Target, a pentapeptide repeat-containing protein from Microcoleaceae: MNEEEEAEWMRICNSRKHLWLEEVLRRYEAGERDFSLIQVYLSDEQSKERYLSGVNLSGANFKESDLQSLVFYGQGINFSGSDLSDLDLAYAHFENADLSGANLSGACLWRANFGRADLTGANLTQTDLQETKFYDANLSRANLSGAKMIETSFGDANLTDSDFRNAKFKDSVRFYRADLTRTNFFGTELDLDEIRGNKSEMAIFTDAHFKDTIMPDGTIWNSED

Starting design, a 63-residue minibinder: MIKIEIERDENGTLWVIFKAKLPKDGEILVDQFSVWSKEPDKDDIEFIKRKIKQRLKILKLLL

Backbone model:
Amino acid sequence: MNEEEEAEWMRICNSRKHLWLEEVLRRYEAGERDFSLIQVYLSDEQSKERYLSGVNLSGANFKESDLQSLVFYGQGINFSGSDLSDLDLAYAHFENADLSGANLSGACLWRANFGRADLTGANLTQTDLQETKFYDANLSRANLSGAKMIETSFGDANLTDSDFRNAKFKDSVRFYRADLTRTNFFGTELDLDEIRGNKSEMAIFTDAHFKDTIMPDGTIWNSED
Amino acid sequence: MIKIEIERDENGTLWVIFKAKLPKDGEILVDQFSVWSKEPDKDDIEFIKRKIKQRLKILKLLL
């Protein structure tokens, strides 16, 4: 981080309003949707149940906020249509969450878990997806252009109509049994011979379903051909 | 003075908790973050150290 970036980071952090999650939820129920520039904490009561369920924050704007104290485990969590762009969401727990249409562009999702999440139509452009897990996730129509992937897993994911143009594949990106129907890999660094031979160091496509899939060179490929 | 406590909950989540001791208010929570790692590896530890450093820098400006 250079000096200009550090100064801007400190300015943003100093501007944040510190709120208990209970207060955020009360304001949300009252119709508030702009939760930008906040830092969220769990209250003493909520700290006993640090794995939250039933939280609905759909359509909320969290631009420049800090949500890292929150752990969402699995049940009725709704961030659909929310703005989570550019956030540091390392280690975020979004298993089973509804993130459909959410804006996650530019977010750091290092070691985040989206197992079985609904990411339909989500914006994941320019994200850091190092060691991010999407097991059984629905990523249909998701935009992953420019995402950076190292050891990212899409096992059993629905990637129908998703966009990987300009995504960076470095090491062991996994597509085991993923549905790649009409998935767009145009212009990626993936090696077609390695994909066909299932020997890529960059990405593994064991049992993936290729139907009308756009390959790195622009050709259309179908796995049952 | 900011006191840092690290707790592991029953589900394996590590909580890093920042408390400030204030003359009138005693010890209060001023910041926290979590890392879900059953067995923290080298990268988890470096993340925690980096995040602590970042948050202490912010808290020095606020307190």

The site combines exposed aromatic side chains with scattered charges. The binder's strands lie against target Y41, R50, Y51 and H93, while its helix runs from target W110 and R111, past Y91 and the acidic D88 and D66, to M10 and C13.

All structures are predicted, and every statement about binding derives from their computed interfaces, not from measurement. Each variant is compared with its parent, the best design at that point.

## L29Y

L29Y, in strand 3, ranks far better than the starting design. The leucine has no stable partner, whereas the tyrosine lies against target W20 and Y41, suggesting that a larger, aromatic side chain reaches this patch more effectively. The pose also shifts, bringing binder K19 into a salt bridge with target D44. This variant becomes the parent.

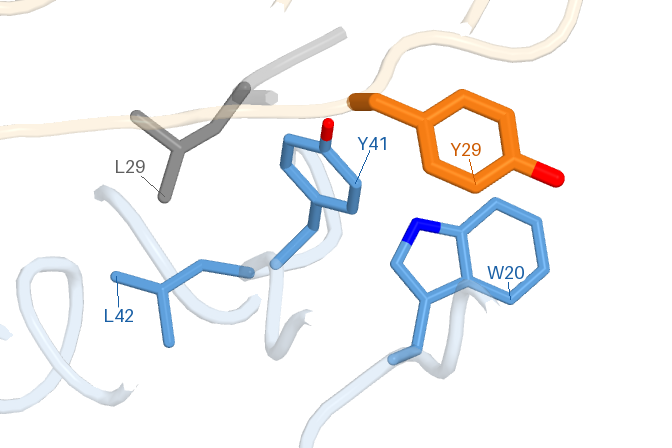
L29Y near target W20, Y41 and L42, with the old binder superposed on the new pose (old side chain gray, new orange, target residues blue). Each close-up shows one of several predicted models, with close polar atoms joined by dashes; some don't hold up in repeat predictions, and the text doesn't count them.

## F47Y

The helix substitution F47Y leaves the ranking essentially unchanged. Either ring rests on target A90, Y91 and W110, and the added hydroxyl finds no hydrogen-bond partner on the target. The parent keeps F47.

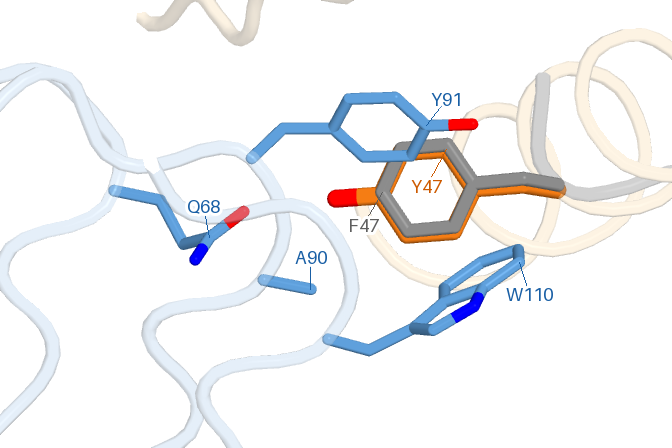
F47Y among target Q68, A90, Y91 and W110.

## D43V

D43V is predicted to impair binding severely and is discarded. Early in the helix, the aspartate touches target W110 and forms a salt bridge with R111. With valine, the binder cannot be placed reliably, perhaps because that charge pair helps anchor it.

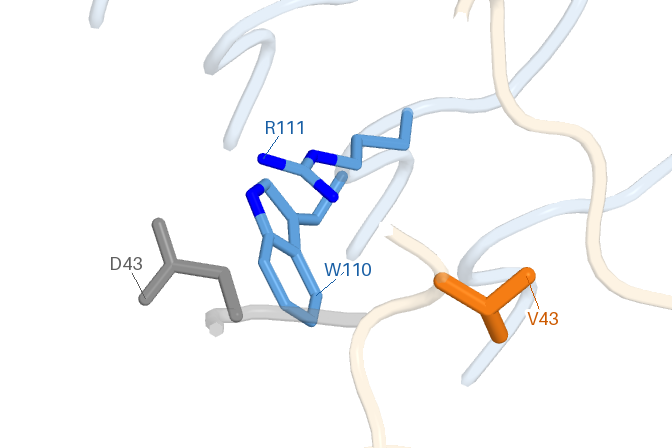
D43V superposed on the parent's pose, beside target W110 and R111.

## W15F+Q32R

W15F+Q32R ranks better and is carried forward. In strand 2, phenylalanine preserves the tryptophan's contacts with target R50 and V71 and adds Y51. In strand 3, arginine keeps the glutamine's contacts with target L42 and S69 and adds hydrogen bonds to the backbone of E49 and R50. Its long, donor-rich side chain suits such a loop, although either substitution could account for the gain.

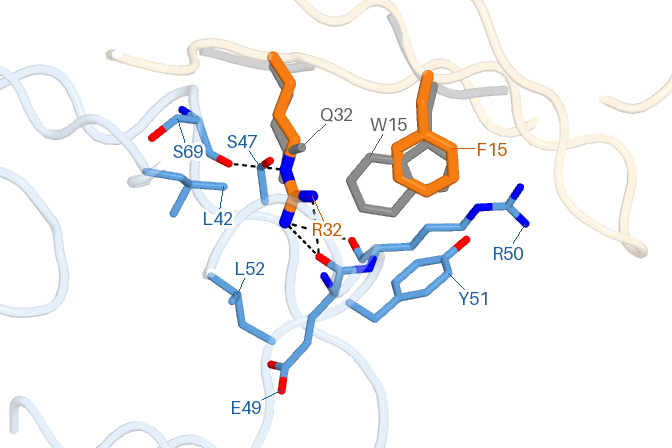
W15F+Q32R with target L42, E49, R50, Y51 and S69.

## E27Y+F33L+F47L

Together, E27Y+F33L+F47L rank far worse, so the parent stands. In the parent, E27 meets target W20, F33 grazes target Q68, and F47 covers target A90, Y91 and W110. The variant yields no dependable complex. Losing the F47 ring is a plausible cause, but its effect is not isolated.

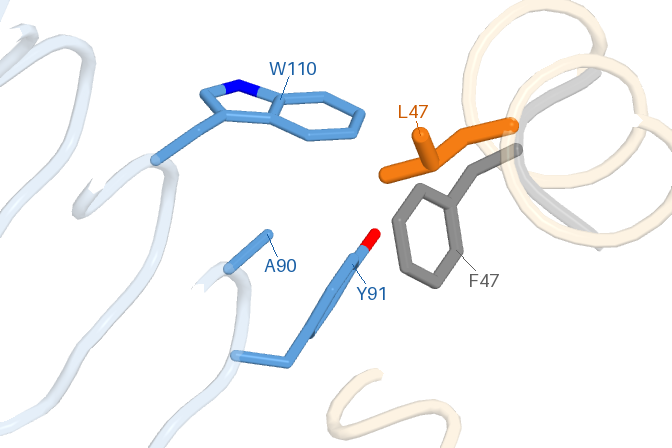
F47L superposed on the parent's pose, against target A90, Y91 and W110.

## L63Q

At the C terminus, L63Q ranks far worse and is dropped. Neither residue contacts the target consistently. Packing changes elsewhere, with binder V30 leaving target L42, for example, but the contacts do not explain so large a decline.

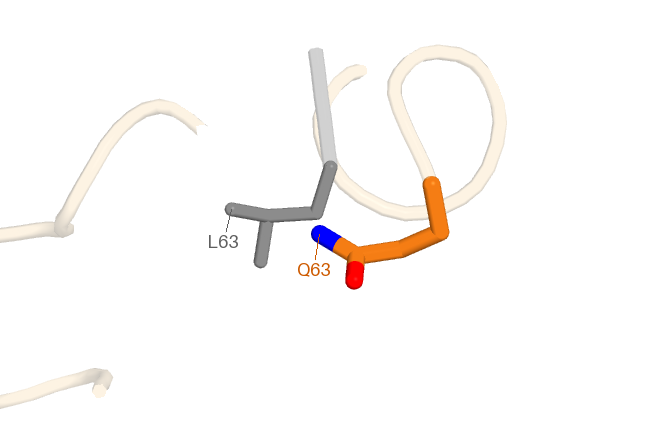
L63Q, with no target residue close enough to be drawn.

## R55N

A large predicted impairment of binding follows R55N, and the arginine stays. From the helix, it pairs with target D66 and leans on Q68. Asparagine is shorter and neutral, which probably explains why the variant has no well-defined placement.

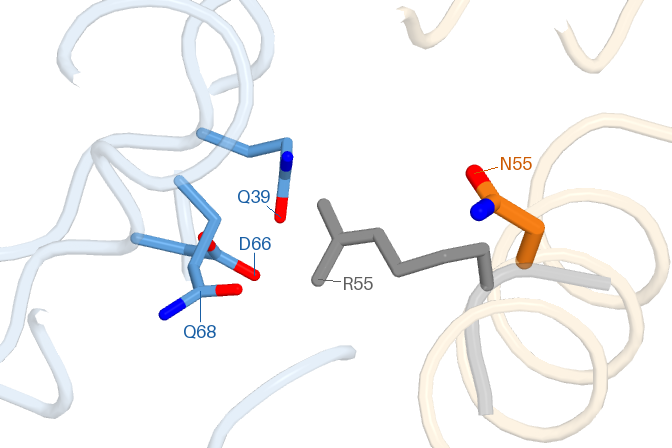
R55N near target Q39, D66 and Q68.

## F15E+I17T+E27K

F15E+I17T+E27K is predicted to improve binding and becomes the parent. Binder position 15 exchanges packing against target R50, Y51 and V71 for a salt bridge to R50 and a hydrogen bond to Y73. Binder position 17 still lacks a steady partner, and position 27 stays on target W20. Strand 3 also gains packing against target F72 and Y73. The glutamate is the likeliest contributor, though it is never tested alone.

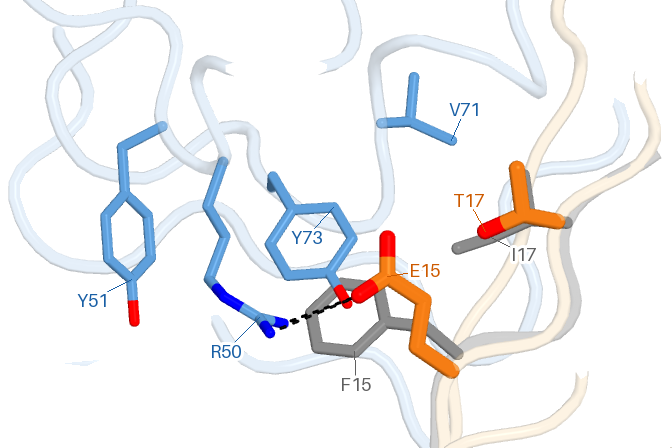
F15E and I17T with target R50, Y51, V71 and Y73.

## W36E+R50W

W36E+R50W ranks far worse and is not retained. Binder W36 sits against target Y73 and H93, while binder R50 only brushes target W110. No reliable complex emerges, which could reflect lost aromatic packing, added bulk on the helix, or both.

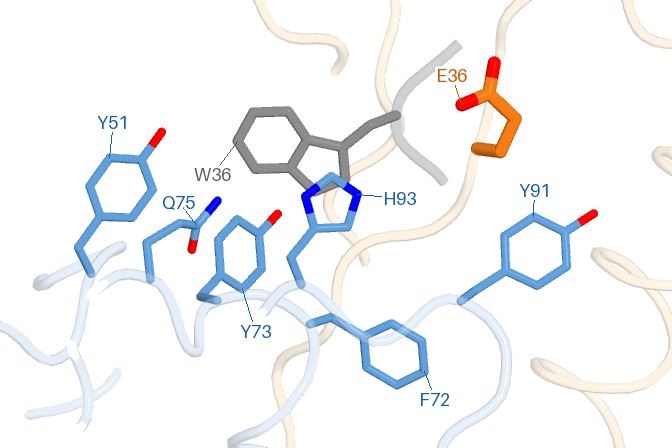
W36E superposed on the parent's pose, near target Y73, Y91 and H93.

## K51A

K51A is predicted to impair binding greatly, so the lysine is kept. It extends from the helix to form a hydrogen bond with target Q68 and a salt bridge with D88. Alanine reaches neither, suggesting that these polar links are important to the interface.

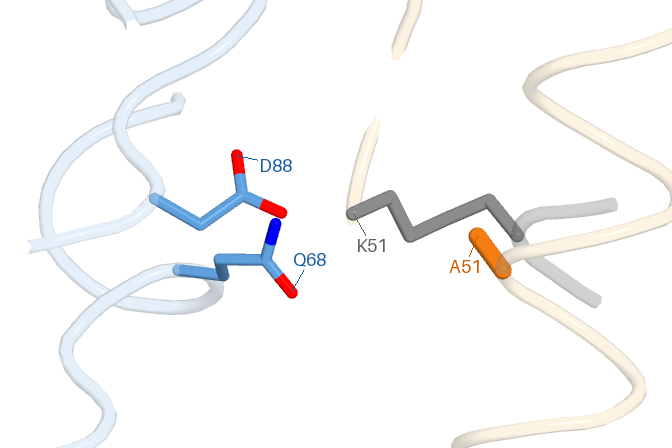
K51A opposite target Q68 and D88.

## I28V+D31N+D43K

I28V+D31N+D43K ranks far worse and is set aside. Binder V28 loses the backbone hydrogen bond to target W20, and N31 trades packing on target Y41 for a hydrogen bond to S69. Binder K43 gains a salt bridge with target E131 but places a positive charge beside R111, the aspartate's former partner. Together with D43V, this suggests that complementing target R111 matters more, although the strand substitutions may contribute.

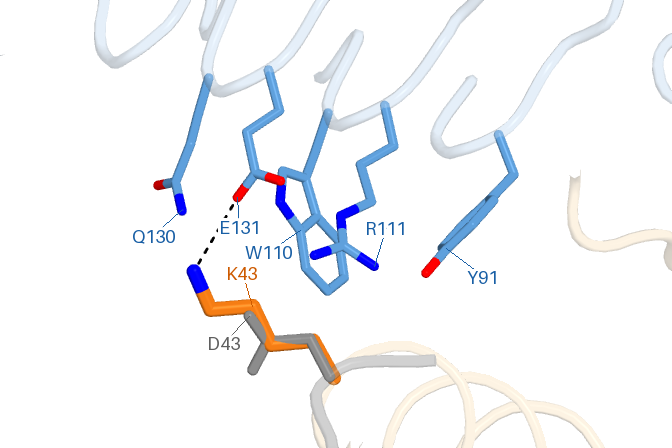
D43K near target W110, R111 and E131.

## L62G

With L62G, the design ranks far worse, and the parent is unchanged. The leucine seats the end of the helix on target H18 and Y41, whereas glycine makes no lasting contact. Binder I28 also loses its backbone hydrogen bond to target W20. Lost packing and a more flexible helix may both be responsible.

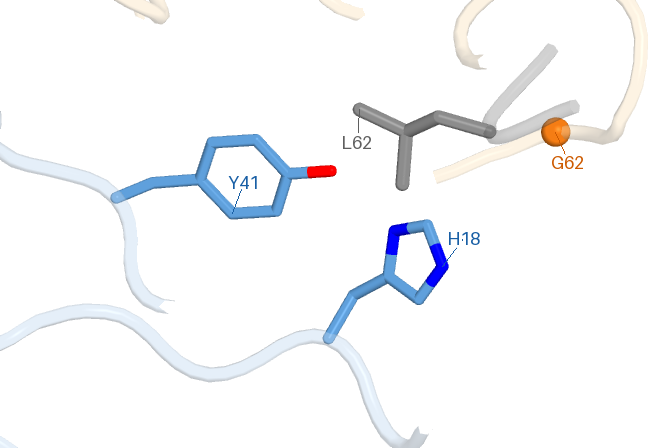
L62G beside target H18 and Y41.

## R55H+L62Q

R55H+L62Q is predicted to impair binding sharply and is rejected. It replaces both the arginine paired with target D66 and the leucine against target H18 and Y41, leaving the binder's placement uncertain. Each position has already proved sensitive alone, so either change might suffice.

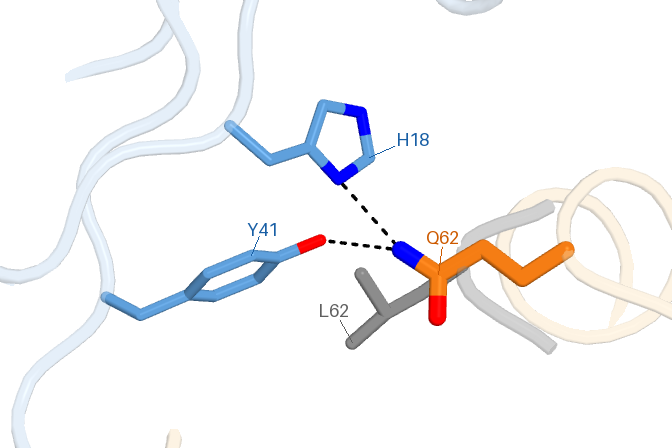
L62Q beside target H18 and Y41.

## S34M+D43Y+F47V

The combination S34M+D43Y+F47V ranks far worse and goes no further. In the parent, S34 touches target Y73, D43 pairs with target R111, and F47 lies on target F72 and Y91. The variant has no trustworthy pose. Removing the charge and the ring may explain this, but the methionine cannot be excluded.

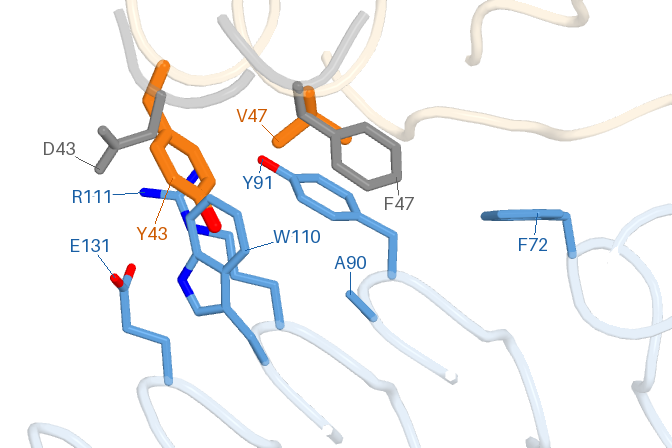
D43Y and F47V superposed on the parent's pose, near target F72, Y91, W110 and R111.

## E15V+F47S

E15V+F47S ranks far worse than the parent, which is retained. Valine cannot reproduce the glutamate's polar bonds to target R50 and Y73, and serine offers little surface to target F72 and Y91. Either loss could underlie the absence of a credible modelled complex.

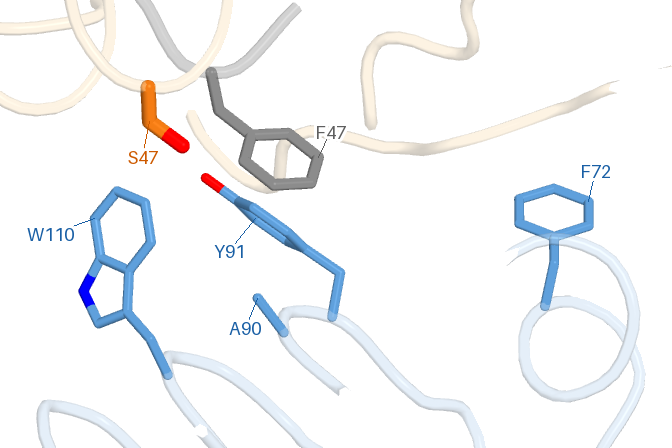
F47S among target F72, A90, Y91 and W110.

## K51R+R55H

Predicted binding is greatly impaired by K51R+R55H, and neither substitution is kept. Binder R51 preserves the hydrogen bond to target Q68 but not the salt bridge to D88. Binder H55 loses target D66 and merely skims S69. The helix thus disengages from both acids, a likely reason for the decline.

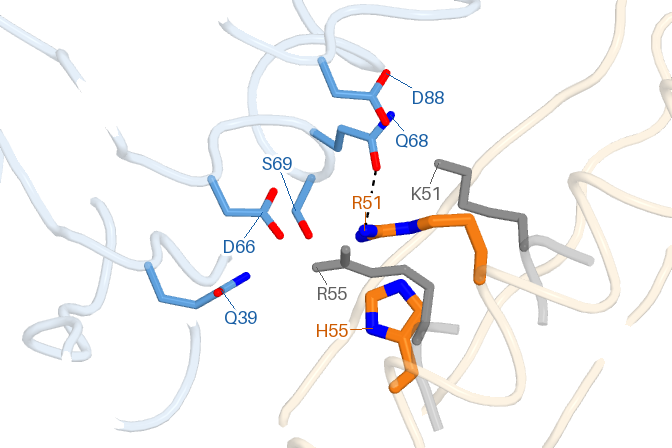
K51R+R55H with target D66, Q68, S69 and D88.

## K27T+Y29V+K51R

K27T+Y29V+K51R ranks worse and is not adopted. Binder T27 still meets target W20, and R51 here retains the links to target Q68 and D88, so arginine can form that salt bridge. Binder V29 keeps target W20 and Y41 but no longer reaches H18. Reduced coverage of these rings is a reasonable, though unisolated, explanation.

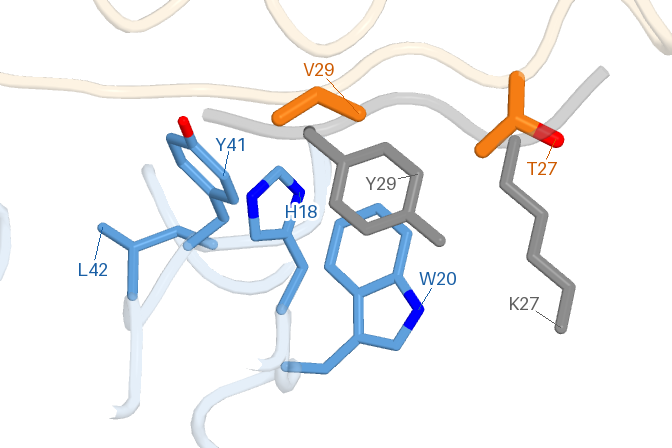
K27T and Y29V near target H18, W20, Y41 and L42.

## E15W+V35W

E15W+V35W is predicted to impair binding severely and is discarded. Binder W15 gives up the polar bonds to target R50 and Y73 for glancing contact with R50 and F72. Binder W35, like the valine, rests on target Y91. Contacts earlier in strand 3 also rearrange, so both lost charge pairing and added bulk may contribute.

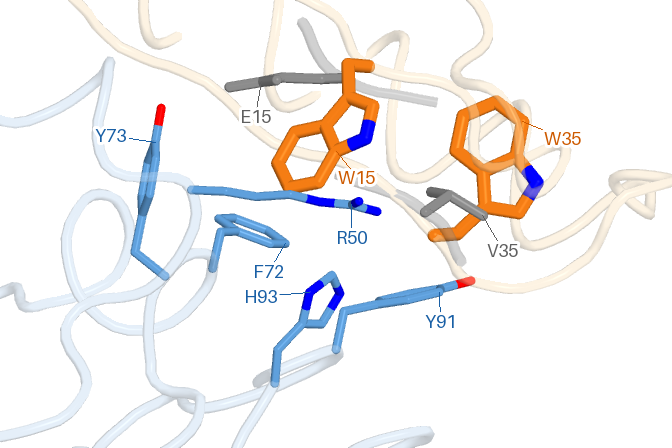
E15W+V35W with target R50, F72, Y73, Y91 and H93.

## The resulting interface

The best design carries L29Y, Q32R, I17T, E27K and, by way of phenylalanine, W15E. It ranks far better than the start, and its interface is predicted with confidence.

Final sequence: MIKIEIERDENGTLEVTFKAKLPKDGKIYVDRFSVWSKEPDKDDIEFIKRKIKQRLKILKLLL

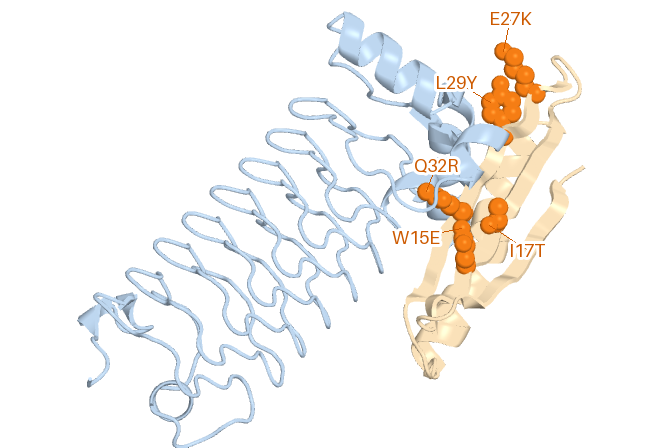
The final complex, with the target pale blue, the binder pale orange and side chains that differ from the start as orange spheres.

On the binder's strands, the predictions favor tyrosine at position 29 against target H18, W20 and Y41, the only gain traced to a single substitution. Evidence from combined substitutions also supports glutamate at 15 facing target R50 and Y73, arginine at 32 bonding to the target backbone, and tryptophan at 36 on target Y73 and H93.

Along the helix, they favor complementary charges: binder D43 opposite target R111, K51 opposite target D88, and R55 opposite target D66. Position 47 accepts phenylalanine or tyrosine beside target Y91, and leucine at 62 covers target H18 and Y41.

The predictions argue against neutralizing these helix charges, removing the L62 side chain or placing glutamine at 63, although the last remains unexplained. Nonaromatic residues at 47 also appear best avoided, with the caveat that each is tested only alongside other substitutions.